# Nanobody variants against a Clostridium transcriptional regulator

The target is a helix-turn-helix transcriptional regulator from Clostridium, or possibly one domain of it.

Target sequence: MFSNLKTLRIDNSISVDQMKDLLGLKTKAAYYKKESGSVKFTLHEAKKISDFFKLSIEQIFFDSHVPNKNYNTII

Starting nanobody, numbered sequentially along the chain: QVQLQESGGGLVQTGGSLRLSCKASGRAFLIIAMAWSRQAPGKQREFVASIKWIIGQTYYSGSVKGRFTVSRDNAKETVYLQMNDLKPEDSAVYYCAAKVFSFRGGTLVREVYWGRGTQVTVSS

The two are predicted to dock like this:
């Protein structure tokens, strides 16, 4: 499970369709399997995600402890 | 730590225009969204407009839709509010806010920061 990646996607309002298209995957299910950790990301895919978020691969795919708080403010 | 600096407030006549800016600065943060809120004397702070940083999606309160435009410059980490067709009811202190990821000891932490505000006064 790549918790930081999921958090980055959800908090930035990025759809699974956008992530699927970013990686050149055919289906949403293919992306979900990778994000869940059931299927590995390739190095090329990890680089695309890193460039997209402007974060290191380490920040996105490792050290996954991000507090899962619901921010109810309008911002 | 993130600091927000608003600018562009002032006095303007009804029907006039102003452009507000807010620059986010600091160390080791990633902007998720930026927003404008306002507070008139004796009233609660109310949402005006926001923009999701990466995708650029905008949101507006009903009272300003069609008259105000929020935008951003990613490279400058700056959000703008273009205010057209201003009305006396728009008079308020306008606050910038930012939702960010901060990096603390190698972890991502969600944080919200507010600016000090800039006064907008619309005369009749």
């Amino acid at each position: 499970m790549f918790s930081n990646l999921k958090t980055l996607r959800i908090d930035n309002s990025i759809s699974v369709d956008q992530m699927k298209d970013l990686l050149g995957l055919k289906t949403k299910a293919a992306y979900y399997k990778k994000e869940s950790g059931s299927v590995k990301f390739t190095l090329h895919e990890a680089k695309k995600i890193s460039d997209f978020f402007k974060l290191s691969i380490e920040q996105i795919f490792f050290d996954s402890h991000v507090p899962n708080k619901n921010y109810n403010t309008i911002i | 730590q993130v600091q927000l600096q608003e600018s562009g407030g002032g006095l303007v006549q009804t029907g006039g225009s102003l452009r507000l800016s807010c620059k986010a600065s600091g160390r080791a943060f990633l902007i998720i969204a930026m927003a404008w809120s306002r507070q008139a004397p004796g009233k609660q702070r109310e949402f005006v407009a926001s923009i999701k940083w990466i995708i650029g999606q905008t949101y507006y309160s009903g009272s300003v839709k069609g008259r105000f435009t929020v935008s951003r410059d990613n490279a400058k980490e700056t959000v703008y509010l273009q205010m057209n067709d201003l009305k006396p009811e728009d008079s308020a202190v306008y606050y910038c806010a930012a939702k960010v990821f901060s990096f603390r000891g190698g972890t991502l932490v969600r944080e919200v920061y507010w600016g000090r505000g800039t006064q907008v006064t619309v005369s009749s």

All structures and binding effects described here are computed predictions, not measurements.

## Variant 1

Q: The binder's Phe101, in CDR3, rests against the target's Thr7, Leu8 and Asp11. How does Phe101→His affect recognition?

A: Predicted recognition improves, and this variant becomes the reference, the design to beat. His101 stays on Leu8 and Asp11, while the binder's Leu108 takes over Thr7. A polar ring probably suits a charged aspartate better than a purely hydrophobic one does.

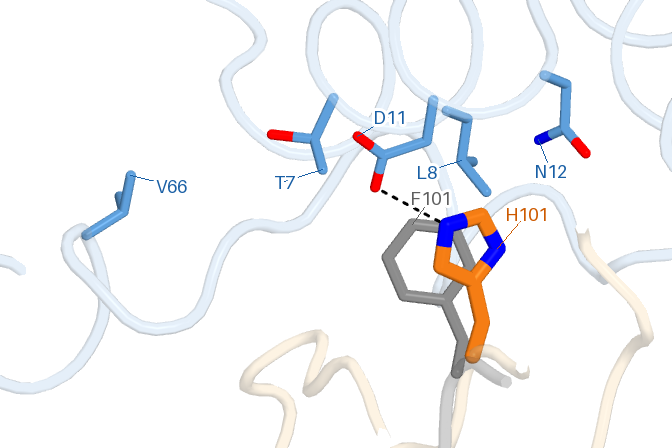
Phe101→His, with the old side chain in gray, the new one in orange, and target residues including Thr7, Leu8 and Asp11 in blue. In every panel, a dashed line is a polar contact in that particular model; the description keeps to bonds found in a majority of the models.

## Variant 2

Q: The binder's Phe29, in CDR1, has no lasting contact with the target. Is binding lost with Phe29→Leu?

A: No, the prediction is a gain, and Leu29 joins the reference. The leucine makes no stable contact either, so the interface offers no explanation. An effect on the loop's shape is one possibility.

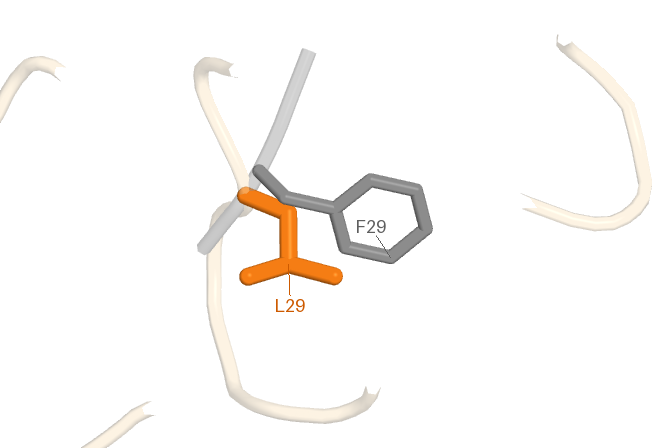
Phe29→Leu, with no target residue near enough to be drawn.

## Variant 3

Q: The binder's Phe103, in CDR3, lies against the target's Leu55 and Gln59. What does Phe103→Leu do to affinity?

A: It leaves predicted affinity about unchanged, so Phe103 stays. Leu103 reaches only Gln59. The binder's Leu29 replaces Leu30 on target Leu55, and binder Ile55 leaves target Ser13. The rearranged packing may make up for the missing ring.

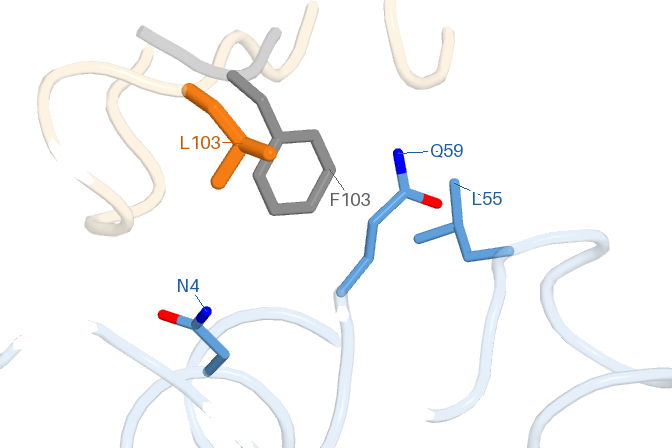
Phe103→Leu beside the target's Asn4, Leu55 and Gln59.

## Variant 4

Q: In the binder's CDR3, His101 touches the target's Leu8 and Asp11, and Thr107 grazes Ser64 and His65. Arg110 packs against target Asp11 and Tyr71, with a salt bridge to the first and a hydrogen bond to the second. Can we work out how His101→Leu, Thr107→Ser and Arg110→Glu together affect recognition?

A: Predicted recognition suffers badly, and the reference stands. No reliable pose emerges, so there are no new contacts to read. A glutamate would be expected to repel Asp11, but the three mutations cannot be judged separately.

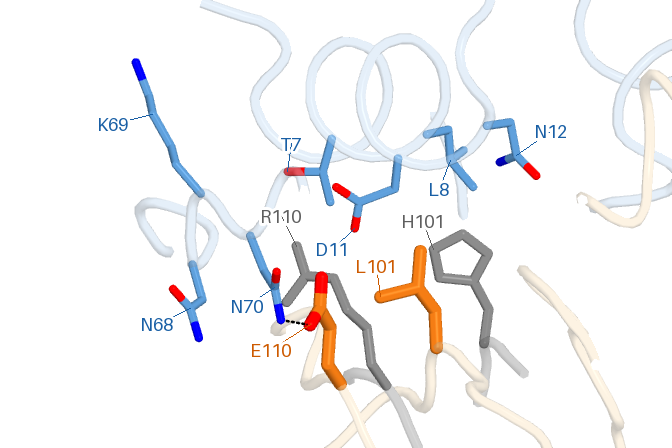
Arg110→Glu and His101→Leu, with target residues including Leu8, Asp11 and Asn68.

## Variant 5

Q: The binder's Ile54, in CDR2, nestles among the target's Asn12, Ile14, Phe52 and Phe53. Does Ile54→Tyr cost us binding?

A: Yes, predicted binding declines, and Ile54 is retained. Tyr54 keeps Ile14 and Phe52 and hydrogen-bonds to target Gln18, but loses Asn12 and Phe53. The binder's His101 also gains a hydrogen bond to target Asp11. The new bonds apparently fail to repay the fit of a compact side chain in this largely hydrophobic patch.

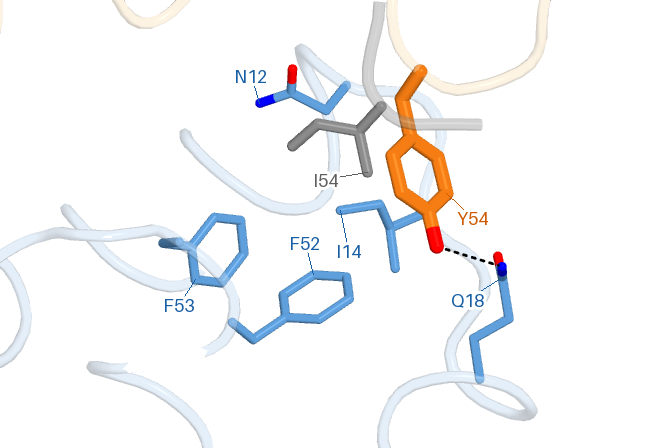
Ile54→Tyr among the target's Asn12, Ile14, Gln18, Phe52 and Phe53.

## Variant 6

Q: The binder's Ile32, in CDR1, touches the target's Asp11. In CDR2, Lys52 hydrogen-bonds to the Asp11 backbone, and both Lys52 and Ile55 lean on target Ser13. What do Ile32→Thr, Lys52→Met and Ile55→Leu do to affinity?

A: They raise predicted affinity, and all three enter the reference. Thr32 now meets the target's Asn12, Met52 covers Asn12 and Ser13, and the binder's Leu55 sits on Ile14. Binder Gln57 gains a hydrogen bond to the Ser13 backbone, while His101 adds packing on target Thr7 and a hydrogen bond to Asp11. The binder seems to fit better where the target's helix runs into a loop, though no single mutation can take the credit.

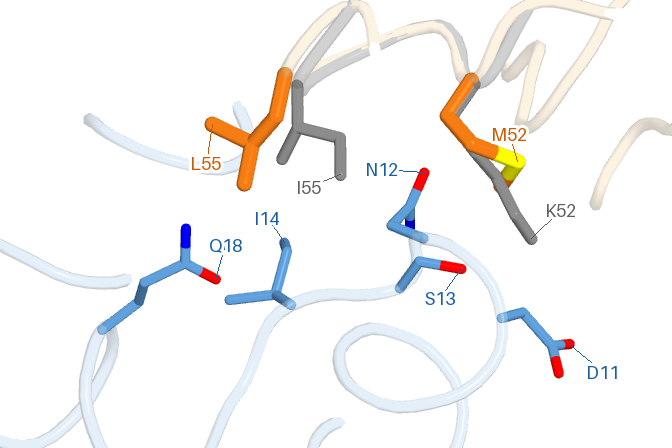
Lys52→Met and Ile55→Leu near the target's Asn12, Ser13 and Ile14, with the old binder overlaid on the new pose.

## Variant 7

Q: The binder's Phe103 still spans the target's Leu55 and Gln59. What effect does Phe103→Val have on recognition?

A: Recognition suffers greatly in the prediction, so Phe103 remains. Val103 touches only Gln59. The binder's His101 also leaves target Thr7, and Gly106 and Leu108 both let go of target Asn4. Leucine gave up the same Leu55 contact harmlessly in an earlier reference, so valine's shorter, β-branched shape may be unsettling CDR3 more widely.

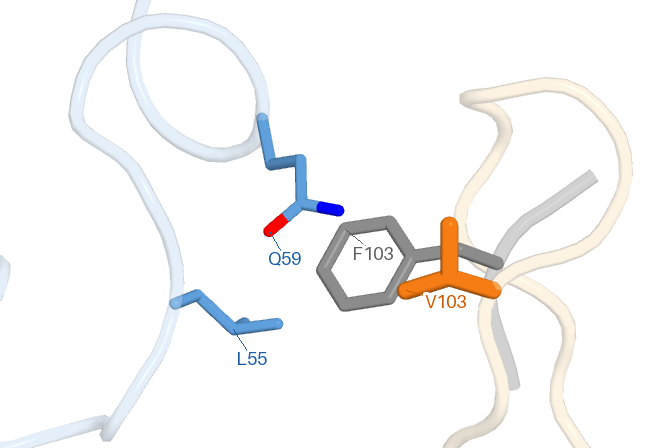
Phe103→Val by the target's Leu55 and Gln59, with the old binder overlaid on the new pose.

## Variant 8

Q: The binder's Leu30, in CDR1, rests on the target's Leu55. Is binding lost with Leu30→Arg?

A: No, predicted binding is roughly preserved, and the reference keeps Leu30. Arg30 still packs against target Leu55 and adds a hydrogen bond to the backbone of target Lys54, while the binder's Leu108 loses target Leu8. Arginine's hydrocarbon stem can probably stand in for leucine here.

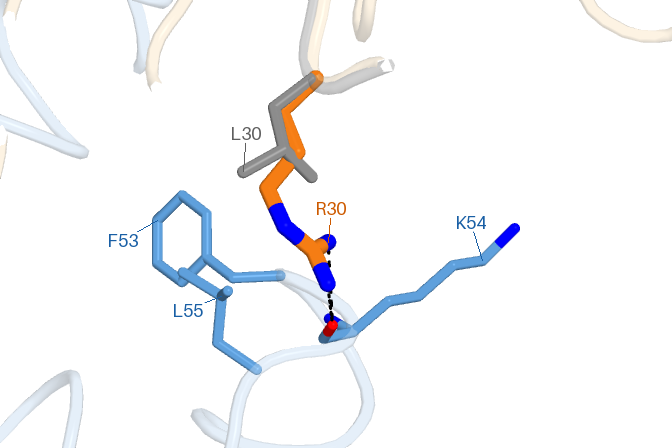
Leu30→Arg near the target's Phe53, Lys54 and Leu55, with the old binder overlaid on the new pose.

## Variant 9

Q: The binder's Arg110 lies against the target's Asp11 and forms a salt bridge with it. What does Arg110→Phe do to affinity?

A: It lowers predicted affinity sharply, and Arg110 stays. Phe110 packs against the target's Thr7, Asp11 and Tyr71, but the salt bridge is gone, and the binder's His101 no longer packs on Thr7 or Asp11. Broader contact seems a poor substitute for a complementary charge.

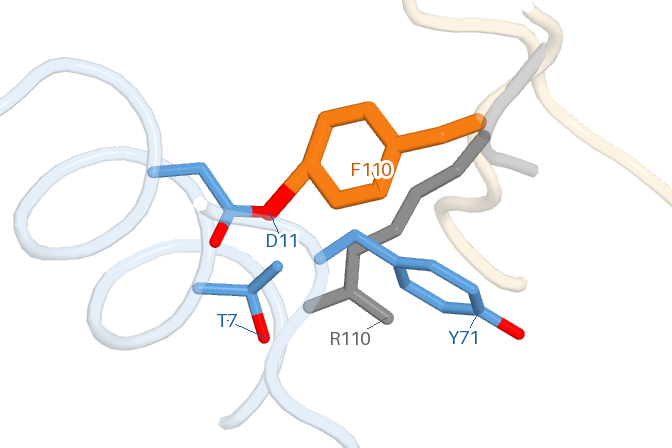
Arg110→Phe with the target's Thr7, Asp11 and Tyr71, the old binder overlaid on the new pose.

## Variant 10

Q: The binder's Leu30 contacts the target's Leu55, Gly105 in CDR3 brushes Ser64, and Arg110 pairs with Asp11. How is recognition affected by Leu30→Ala, Gly105→Ile and Arg110→Leu?

A: Modelled recognition suffers severely, and none is kept. Ala30 and Leu110 only skim their former partners, and Ile105 finds no stable contact. The binder's His101 loses target Thr7, and Gly106 loses its backbone hydrogen bond to target Asn4. The missing salt bridge is a likely cause, although the other mutations may contribute.

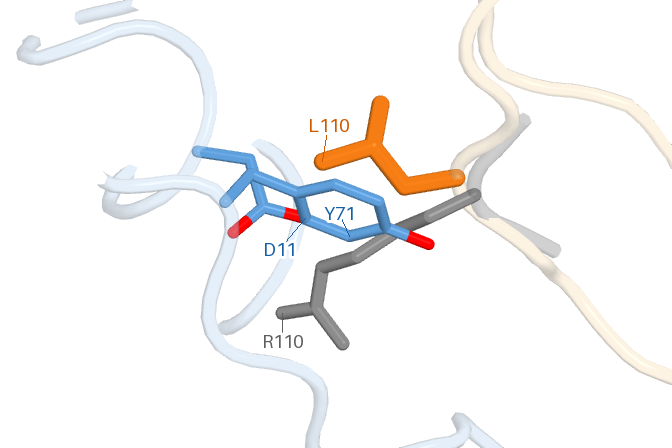
Arg110→Leu near the target's Asp11 and Tyr71, with the old binder overlaid on the new pose.

## Variant 11

Q: The binder's Leu55 sits on the target's Ile14. Is binding lost with Leu55→Trp?

A: Yes, predicted binding declines steeply, and the leucine stays. Trp55 trades Ile14 for packing and a hydrogen bond with target Gln18, and the binder's Leu108 and Arg110 pick up target Val66. Meanwhile binder Ile54 leaves target Phe53, and the hydrogen bonds from binder Gln57 to Ser13 and from Gly106 to Asn4 disappear. The bulky ring probably shifts the binder off its seat.

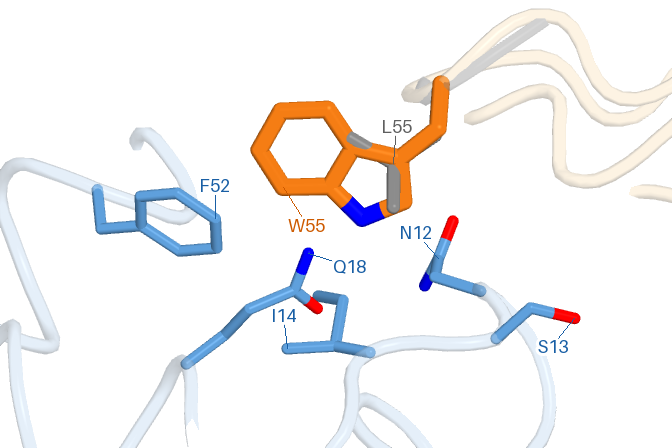
Leu55→Trp near the target's Ser13, Ile14 and Gln18, with the old binder overlaid on the new pose.

## Variant 12

Q: Consider again the binder's Arg110, salt-bridged to the target's Asp11. What happens to affinity with Arg110→Tyr?

A: Predicted affinity drops a long way, leaving the reference as it is. Tyr110 makes only glancing contact with target Asp11 and Ile74, and the binder's His101 loses target Thr7 and Leu8. A hydroxyl apparently cannot replace the positive charge, and arginine may also help hold His101 in place.

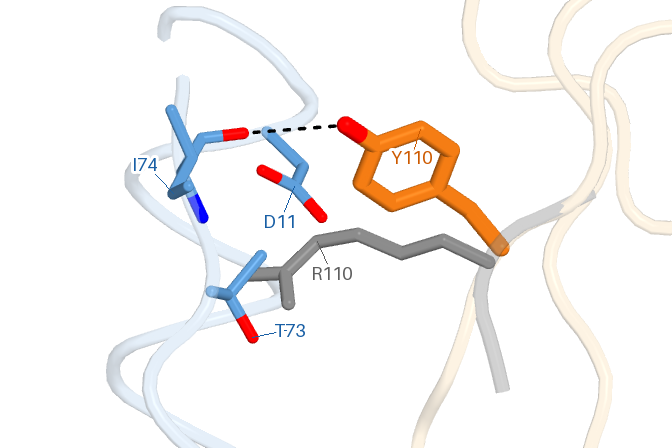
Arg110→Tyr with the target's Asp11, Thr73 and Ile74, the old binder overlaid on the new pose.

## Variant 13

Q: The binder's Gly105 just brushes the target's Ser64. How does Gly105→Leu bear on recognition?

A: Predicted recognition looks essentially the same, and Gly105 is retained. Leu105 forms no lasting contact with the target. This part of CDR3 seems to have room for a side chain but little for it to grip.

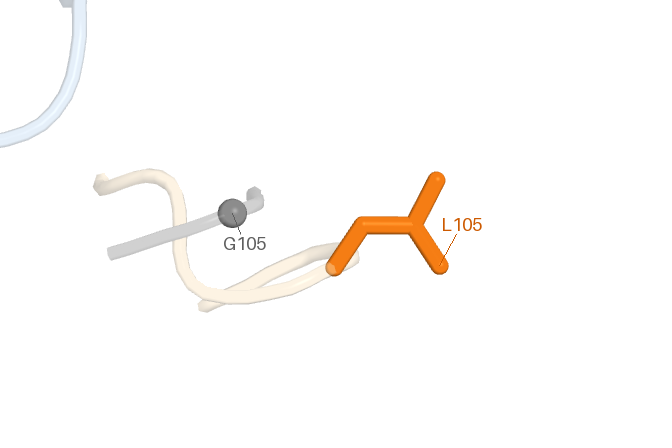
Gly105→Leu, with the old binder overlaid on the new pose and no target residue near enough to be drawn.

## Variant 14

Q: The binder's His101 covers the target's Thr7, Leu8 and Asp11, hydrogen-bonding to the last. Phe103 touches target Leu55 and Gln59, and Arg110 pairs with Asp11. Do His101→Thr, Phe103→Lys and Arg110→Ile cost us binding?

A: Yes, predicted binding falls heavily, and all three are dropped. The binder cannot be placed on the target with confidence. Replacing both polar partners of Asp11 along with a hydrophobic contact probably removes too much, but the blame cannot be divided.

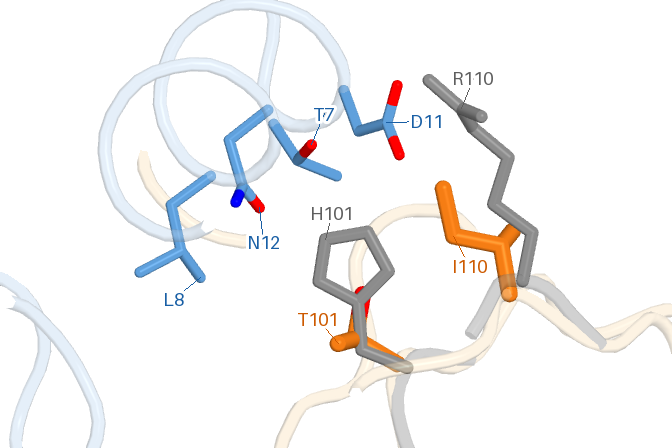
Arg110→Ile and His101→Thr near the target's Thr7, Leu8 and Asp11, with the variant overlaid on the earlier design's pose.

## Variant 15

Q: The binder's Thr107, in CDR3, holds no steady contact with the target. What does Thr107→Arg do to affinity?

A: It leaves expected affinity much as it was, so Thr107 stays. Arg107 finds no lasting partner either. The side chain probably faces solvent, where an added charge matters little.

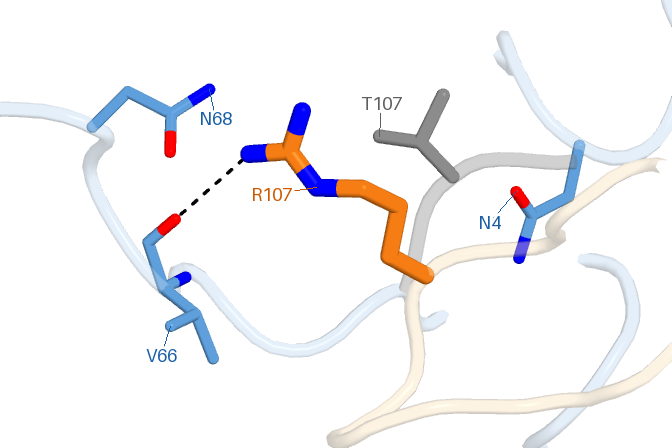
Thr107→Arg with the target's Asn4, Val66 and Asn68.

## Variant 16

Q: The binder's Met52 lies across the target's Asn12 and Ser13. Can we tell what Met52→His means for recognition?

A: Predicted recognition suffers greatly, and Met52 is kept. His52 packs against Ser13 and hydrogen-bonds to it, but leaves Asn12, and the binder's Gln57 loses its bond to the Ser13 backbone. A rigid ring may follow this surface less well than a flexible chain.

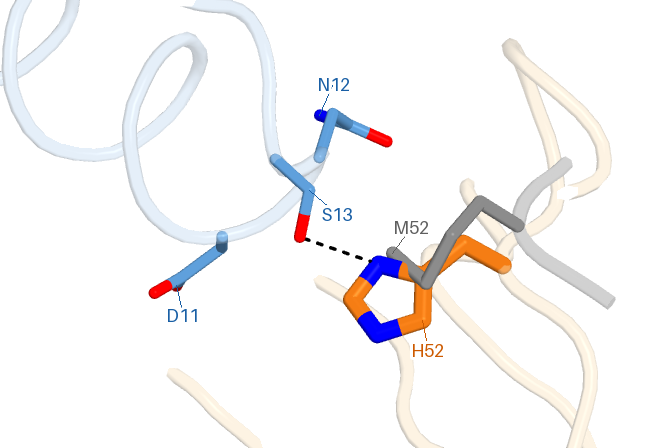
Met52→His beside the target's Asp11, Asn12 and Ser13.

## Variant 17

Q: The binder's Thr32 touches the target's Asn12, its Leu55 touches Ile14, and its His101 engages Thr7, Leu8 and Asp11. Is binding lost with Thr32→Asn, Leu55→Ser and His101→Gln?

A: Yes, the prediction is a large decline, and the reference holds. No trustworthy pose is found. Serine offers little hydrophobic surface to Ile14 and glutamine lacks histidine's ring, but these remain guesses because the mutations come together.

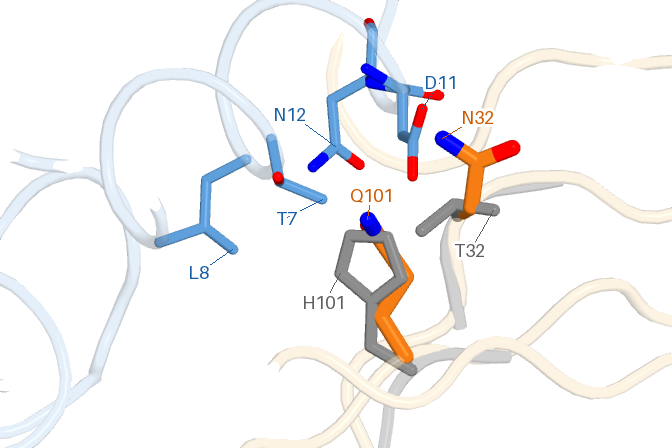
His101→Gln and Thr32→Asn near the target's Leu8, Asp11 and Asn12, with the variant overlaid on the earlier design's pose.

## Variant 18

Q: The binder's Leu108, in CDR3, lies along the target's Asn4, Thr7 and Leu8. What does Leu108→Ile do to affinity?

A: It raises predicted affinity, and Ile108 enters the reference. Isoleucine keeps the same packing partners, and its backbone now hydrogen-bonds to Asn4. Branching closer to the main chain may hold the loop in a shape that favors this bond.

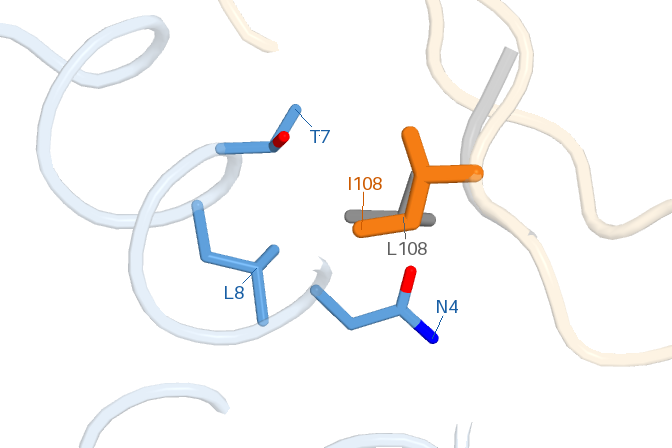
Leu108→Ile against the target's Asn4, Thr7 and Leu8.

## The best design and what the target wants

Variant 18 is the best overall, carrying Phe29→Leu, Ile32→Thr, Lys52→Met, Ile55→Leu, Phe101→His and Leu108→Ile. It is predicted to bind far better than the starting nanobody, although confidence in its modelled interface is only moderate.

Final sequence: QVQLQESGGGLVQTGGSLRLSCKASGRALLITAMAWSRQAPGKQREFVASIMWILGQTYYSGSVKGRFTVSRDNAKETVYLQMNDLKPEDSAVYYCAAKVHSFRGGTIVREVYWGRGTQVTVSS

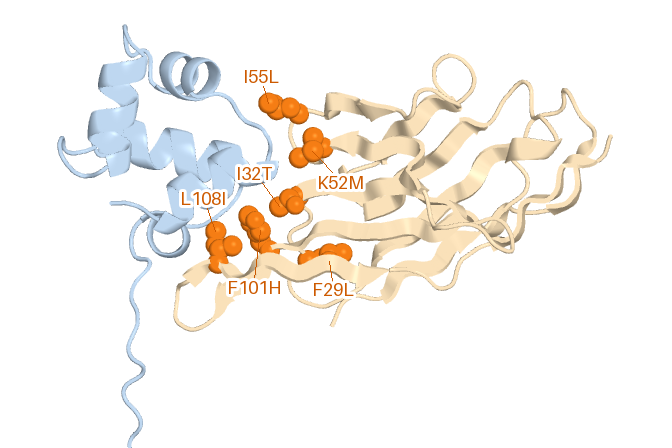
The whole final complex, with the target in pale blue, the binder in pale orange, and side chains that differ from the start as orange spheres.

Along the target helix bearing Asn4, Thr7, Leu8 and Asp11, the predictions favor a mix of polar bonding and close packing from CDR3. The binder's Arg110 gives Asp11 a salt bridge, and His101 gives it a hydrogen bond while covering Thr7 and Leu8. Binder Ile108 supplies branched hydrophobic packing, and its backbone and that of Gly106 bond to Asn4.

Around the target's Asn12, Ser13, Ile14, Phe52 and Phe53, they favor medium-sized, non-aromatic side chains: the binder's Met52, Ile54 and Leu55, supported by Thr32 on Asn12 and Gln57 on the Ser13 backbone. At the target's Leu55 and Gln59, they favor a sizeable hydrophobic residue at binder position 103 and accept leucine or arginine at 30. Leucine is preferred to phenylalanine at binder position 29 for reasons the contacts do not reveal, while the single mutations at 105 and 107 make little difference.

The predictions argue against replacing the binder's Arg110, shrinking position 103 to valine, or putting rings at 52, 54 or 55, where a new hydrogen bond each time fails to make up for the contacts it displaces.